# Swapping side chains on a minibinder for a Eucalyptus protein

The target is a Bet v I/Major latex protein domain-containing protein from Eucalyptus.

Target sequence: MAVRGKMEVEVDLKSSADQFYGFFRNTPHHLPTACTDLHAGEIHEGEWHTEGSIRKWTYSVEGKKETFKEKIQFDDKNKIVTHGGIEGEVFNYYKSYTAIWQAVHKDGGPDVVKVIIEYEKLNESMPHPVIYIDFLVNMTKDIDAHLVKA

Starting binder, the first template: EPSKVKDAYVTEEDGDRYLNVVMEDGQKIRVLLDISEEALRRIPEEVKNSYPLKEVYEAIEKFAAEQ

Folding the sequences together gives this model.
């Protein structure tokens, strides 16, 4: 129990669910341009728009540069982007690590994005991914701000 | 700029317990919990005293480590 976990943060959008999802889905190579702490992204297998493509990101967390290699899944109907972790410094702490964004349209209020990390720790002494969910939330806010400037 | 906790409560979904935190600026946080009941009773108060999201999660990590 203490090794399996899930963290979820809901972020109100100033943009819309369609704009937010579209940025991840159609122009993910622009993510580093929108985000202060995400520095680069590169395709390793497939194409940016293809289900199951493999990409590698370079980013900073608490001032330290890290990389994350992932296999991507899309759910266009529900506006879910799932980043299944394959390699990276997160695996110094976790046996499994998946980052998920879901953009959700809301009637009567702002649209939202659910930012989720699903993980399994290597052992009970490993920290929960607090620094990583904080990084992903800040990235989400950067993307949102970028979208409303356009 | 400091955002305060508006509400905090525990729910159970499919046998898993979650700490749900609603911030006054509208941010909603859910964390899967697997800690003692004593630690669970303390988490909402610690969350209410936290401003940045990072401090909220650091408080949760602190209580999880006490197990």
């Amino acid at each position: 129990m203490a090794v399996r976990g899930k963290m979820e943060v809901e972020v109100d959008l100033k943009s819309s669910a369609d704009q937010f999802y579209g940025f991840f889905r159609n122009t993910p190579h622009h993510l580093p341009t929108a985000c202060t702490d995400l520095h680069a992204g590169e395709i390793h297998e497939g194409e940016w728009h293809t289900e199951g493509s493999i990409r590698k990101w370079t980013y900073s967390v608490e001032g330290k540069k890290e990389t994350f290699k992932e296999k991507i899944q899309f759910d266009d109907k529900n506006k879910i982007v799932t980043h299944g972790g394959i390699e990276g410094e997160v695996f110094n702490y976790y046996k499994s690590y998946t980052a998920i964004w879901q953009a959700v349209h809301k009637d009567g209020g702002p649209d939202v994005v659910k930012v989720i990390i699903e993980y399994e720790k290597l052992n009970e002494s490993m920290p929960h991914p607090v620094i990583y969910i904080d990084f992903l939330v800040n990235m989400t806010k950067d993307i949102d701000a970028h979208l409303v400037k356009a | 700029e400091p955002s305060k906790v508006k509400d905090a409560y525990v729910t159970e979904e499919d046998g898993d317990r979650y700490l749900n935190v609603v911030m006054e600026d509208g941010q909603k946080i859910r964390v899967l919990l697997d800690i003692s009941e004593e630690a669970l009773r303390r988490i909402p108060e610690e969350v209410k005293n936290s401003y940045p999201l990072k401090e909220v999660y650091e408080a949760i990590e602190k209580f999880a480590a006490e197990q």

Every structure and outcome here comes from comparing computer predictions, not from measurement.

## Trial 1: Y18F and D25F

Binder Y18, on strand 2, has no steady target contact, while loop residue D25 grazes target D12. What happens if both become phenylalanine?

Result: The pair is predicted to weaken binding, and the model cannot place the variant with confidence. Either the missing hydroxyl or the missing charge could matter.

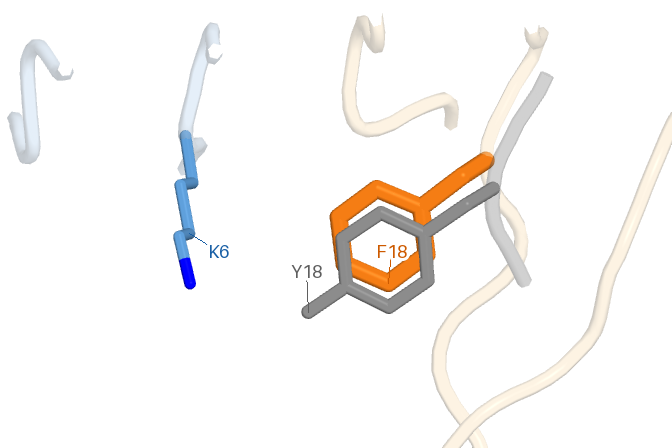
Y18F near target K6, with the old side chain gray, the new one orange and the target's residues blue. Each close-up shows one of several predicted models, with close polar atoms joined by dashes; only those that persist from model to model count as bonds in the text.

## Trial 2: Q27I and A65Q

Binder Q27, on strand 3, rests against target V9, and A65, on helix 2, makes no lasting contact. How does a branched hydrophobic residue at 27 fare alongside a longer polar one at 65?

Result: This is a better predicted binder and becomes the template. I27 only brushes target V9, E10 and K141, and Q65 has no steady partner here, so the contacts do not explain the gain.

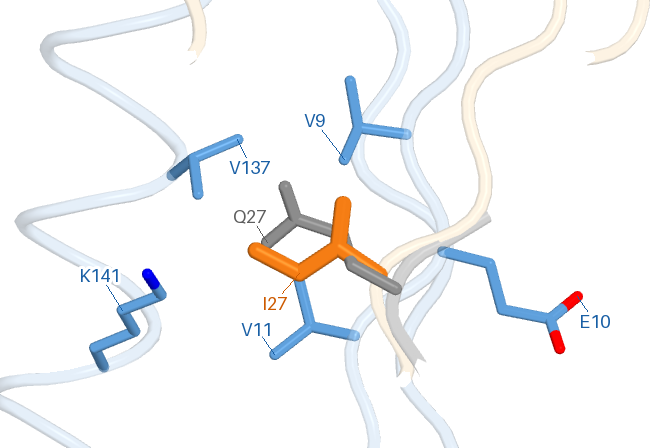
Q27I with target V9, E10, V11, V137 and K141.

## Trial 3: D16N and Y57A

Binder D16, on strand 2, now only skims target R4, while Y57, on helix 2, lies against target M7 and V130. What follows from removing the charge and the ring?

Result: The swaps are predicted to be harmful, and no reliable pose emerges. Alanine may leave that hydrophobic patch uncovered, though D16N could contribute.

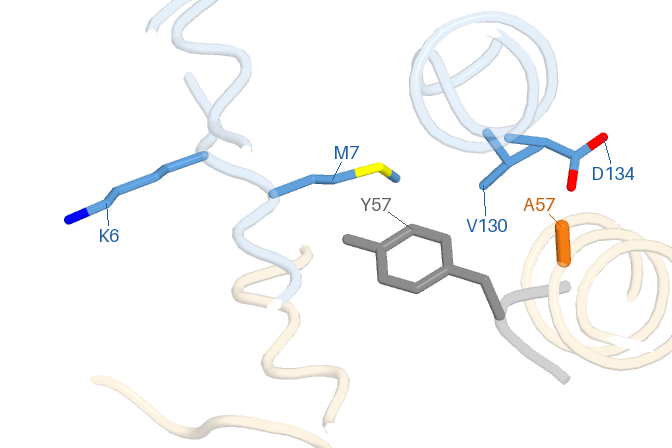
Y57A with target K6, M7, V130 and D134.

## Trial 4: R30Q

Binder R30, on strand 3, shares a backbone hydrogen bond with target E8. Does the side chain matter at such a position?

Result: Glutamine is predicted to diminish binding, and its placement is uncertain. It can offer the same backbone bond, so arginine's reach or its charge near acidic E8 probably counts.

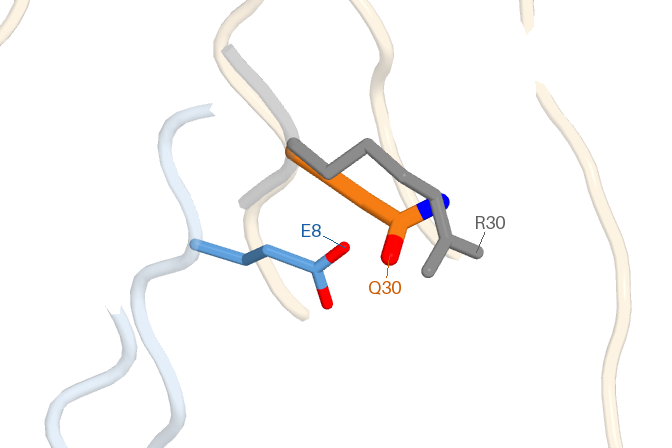
R30Q beside target E8, with the variant laid onto the earlier design's pose.

## Trial 5: K28R

Binder K28, on strand 3, holds target E10 through a backbone hydrogen bond, packing and a salt bridge. What does arginine do there?

Result: The swap is predicted to be harmless but brings no clear gain, so the template keeps lysine. R28 preserves all these contacts and adds a salt bridge to target D12, which apparently adds little.

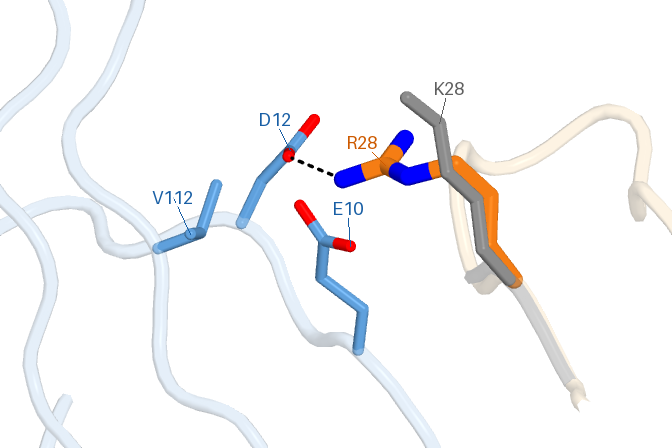
K28R with target E10, D12 and V112.

## Trial 6: G26Y and K54L

Binder G26, on strand 3, lightly touches target E10 and D12. K54, on helix 2, forms a salt bridge with target E62 and leans on V130. How do tyrosine and leucine compare?

Result: The variant is a far poorer predicted binder, with no trustworthy pose. Leucine cannot form the salt bridge, and tyrosine may strain a backbone shape suited to glycine. Either could be responsible.

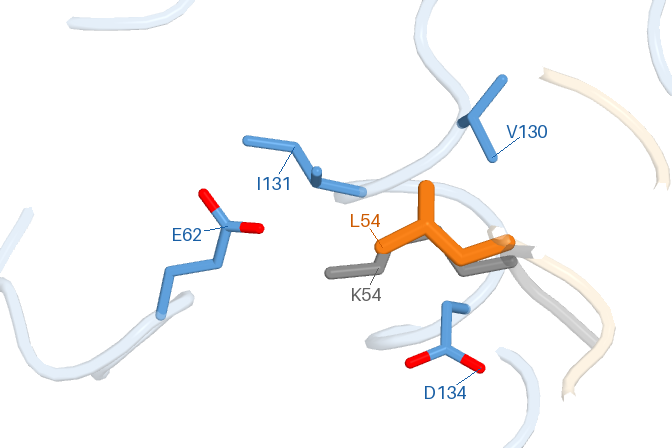
K54L with target E62, V130, I131 and D134.

## Trial 7: K28A and Y57R

Binder K28 pairs with target E10, and Y57 covers target M7 and V130. What if 28 loses a positive charge and 57 gains one?

Result: Together the swaps are predicted to weaken binding sharply, leaving the pose unresolved. A lost salt bridge and a charge facing hydrophobic residues are both plausible causes.

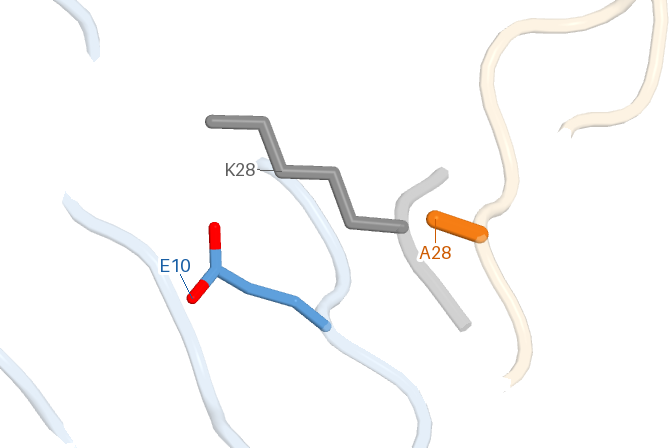
K28A beside target E10.

## Trial 8: E12R and Y57L

Binder E12, on strand 1, has no steady contact, while Y57 sits on target M7 and V130. What comes of reversing the charge at 12 and putting leucine at 57?

Result: The pair is predicted to boost binding greatly, and both swaps enter the template. L57 nestles against target V130 and I133, binder I29 leaves target V9, and R12 finds no partner. Leucine may fit this hydrophobic helix face better than tyrosine, but an indirect effect of E12R cannot be excluded.

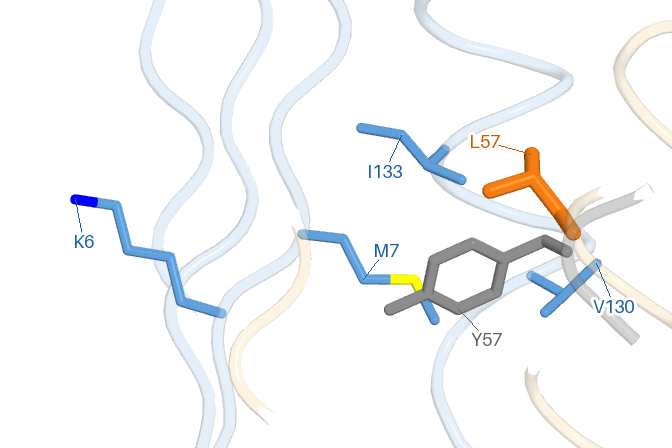
Y57L with target K6, M7, V130 and I133.

## Trial 9: K54R

In this template, binder K54 forms a salt bridge with target E62 and lies against D134. Does the kind of positive side chain matter?

Result: Arginine is predicted to strengthen binding and joins the template. R54 forms salt bridges with both E62 and D134, probably because its broad guanidinium group can span the two acids.

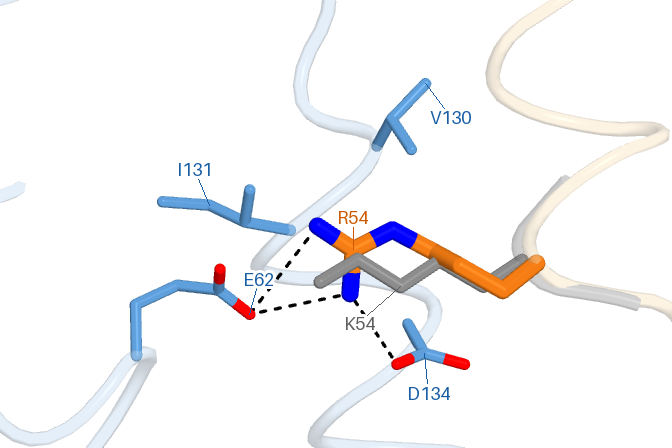
K54R with target E62, V130, I131 and D134.

## Trial 10: L33F and L53A

Binder loop residue L33 rests on target H128, and L53, on helix 2, grazes target V9 and V137. What if the first grows and the second shrinks?

Result: The combination is predicted to be very harmful. F33 still meets H128, but A53 has no steady contact, and binder D34, E61 and Q65 lose contacts with target A2, P127 and M126, respectively. Either swap may disturb how helix 2 sits.

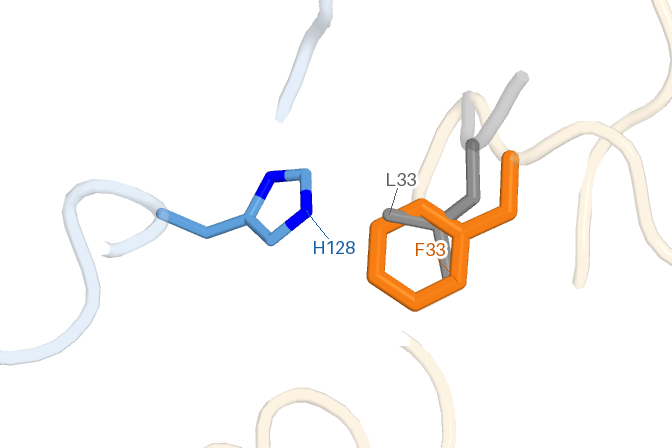
L33F beside target H128.

## Trial 11: N49T

Binder N49 lies in a loop without steady target contact. What does threonine change?

Result: Predicted binding stays about level, and the template stands. T49 has no partner either, yet the pose shifts. Binder I29, L53 and L57 gain packing on target V9, V130 and H128, respectively, while binder K28 lets go of target E10. These changes may cancel out.

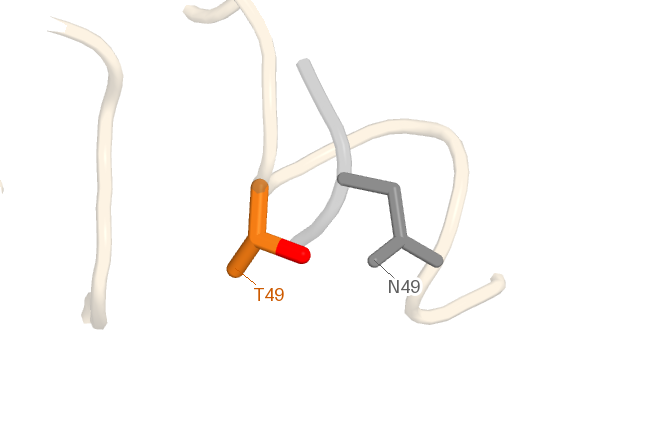
N49T with the old binder laid onto the new pose and no target residue close enough to draw.

## Trial 12: N49T and K62A

Like N49, binder K62 on helix 2 has no regular target partner. What if it becomes alanine alongside the threonine swap?

Result: The pair is predicted to be neutral and is not kept. Neither new residue engages the target, and the pose shifts with the same contact changes as for N49T alone, suggesting that this lysine contributes little.

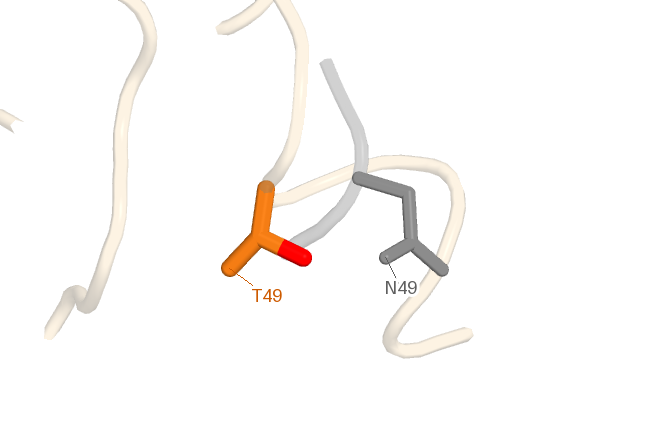
N49T in the double variant, with the old binder laid onto the new pose and no target residue close enough to draw.

## Trial 13: D34P and Q65D

Binder loop residue D34 touches target A2. Q65 now hydrogen-bonds to the backbone of target M126 and rests on H128. How do proline and aspartate fare?

Result: This is a much poorer predicted binder. P34 still touches A2, while D65 hydrogen-bonds to H128 in place of M126. Binder E61 loses target P127, although binder I29 and R54 pick up target V9 and I131. Aspartate lacks glutamine's reach and hydrogen-bond donor, which may matter, as may proline's rigidity.

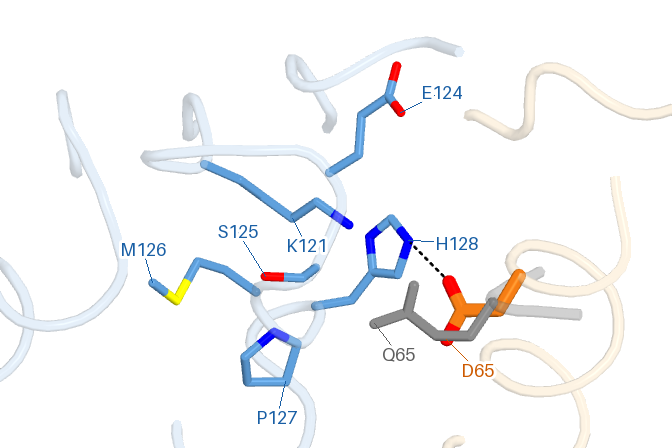
Q65D with target K121, E124, S125, M126, P127 and H128.

## Trial 14: D25K and E58D

Binder D25 has no steady contact in this template, and E58, on helix 2, just reaches target V130. What follows from reversing one charge and shortening the other side chain?

Result: The swaps are predicted to diminish binding. Neither new residue keeps a target contact, and binder Q65 loses its bond to target M126. This trial cannot separate their effects.

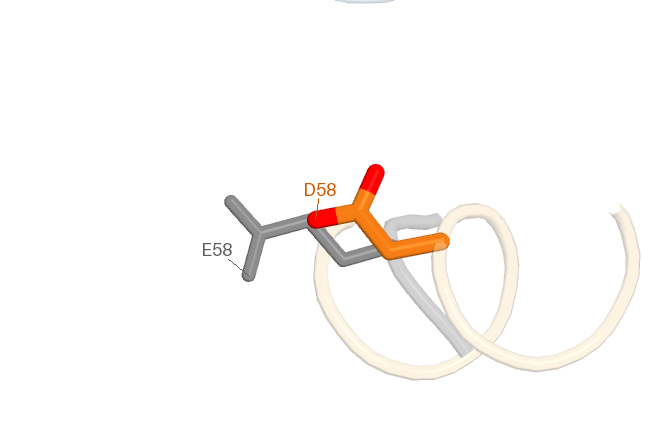
E58D with the old binder laid onto the new pose and no target residue close enough to draw.

## Trial 15: R30K and Y51T

Binder R30 both packs against target E8 and bonds to its backbone, while loop residue Y51 has no steady contact. What do lysine and threonine do?

Result: Binding is predicted to weaken. K30 keeps the backbone bond but loses the packing, and T51 has no partner. Together with R30Q, this suggests that arginine's shape matters, though Y51T may share the blame.

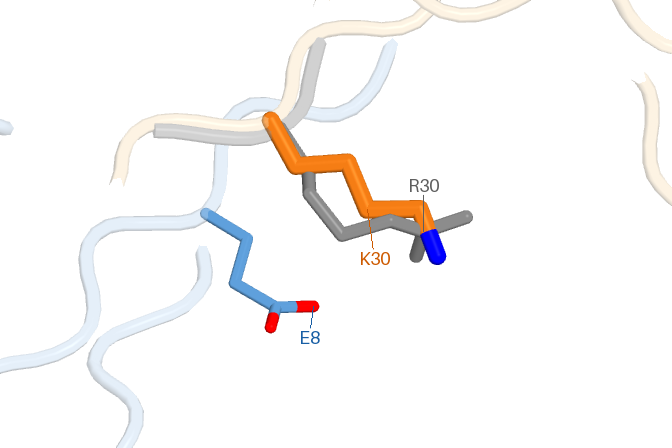
R30K beside target E8.

## Trial 16: D25K

Binder D25 sits in the loop before strand 3, without a steady target partner. What does lysine do on its own?

Result: It is predicted to weaken binding greatly, more than it does alongside E58D, so that swap need not be the culprit in trial 14. K25 makes no lasting contact. Binder L32 gains target G5, but binder K28 loses its salt bridge to target E10 and Q65 its bond to target M126. The effect appears indirect, and its cause is unclear.

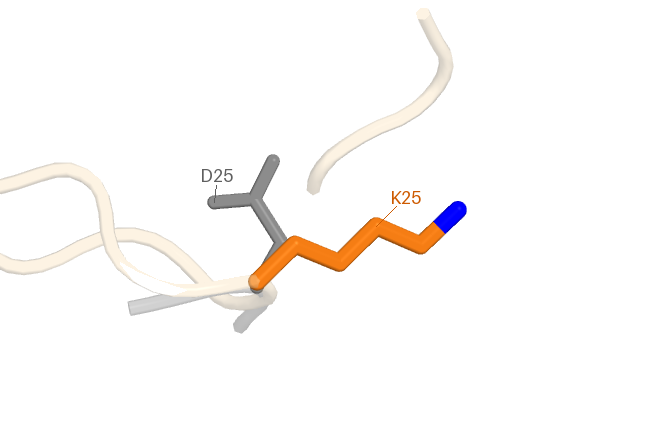
D25K, with no target residue close enough to draw.

## The best design

The template from trial 9, carrying E12R, Q27I, K54R, Y57L and A65Q, is best overall. It is a far better predicted binder than the start, with a confidently modelled interface.

Final sequence: EPSKVKDAYVTREDGDRYLNVVMEDGIKIRVLLDISEEALRRIPEEVKNSYPLREVLEAIEKFAQEQ

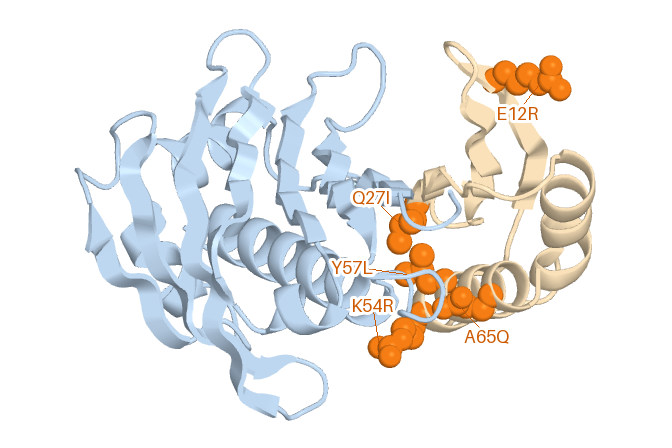
The whole final complex, with the target pale blue, the binder pale orange and side chains that differ from the start as orange spheres.

## What this target wants

The predictions favor a binder strand that pairs with the target's strand, with backbone bonds from binder 28, 30 and 32 to target E10, E8 and K6. Lysine or arginine suits 28, and arginine is preferred at 30. Binder V31, L32 and L33 supply hydrophobic packing on target M7, K6 and H128, while D34 touches target A2.

On helix 2, they favor arginine at 54 between target E62 and D134, and leucine at 57 against target V130 and I133. Binder E61 and Q65 provide long polar side chains, with hydrogen bonds to the backbone of target H128 and M126.

They disfavor glutamine at binder 30 and lysine at 25, even though 25 makes no steady contact. Alanine at 28, leucine at 54, alanine or arginine at 57 and aspartate at 65 also look worth avoiding, although each appears only alongside another swap.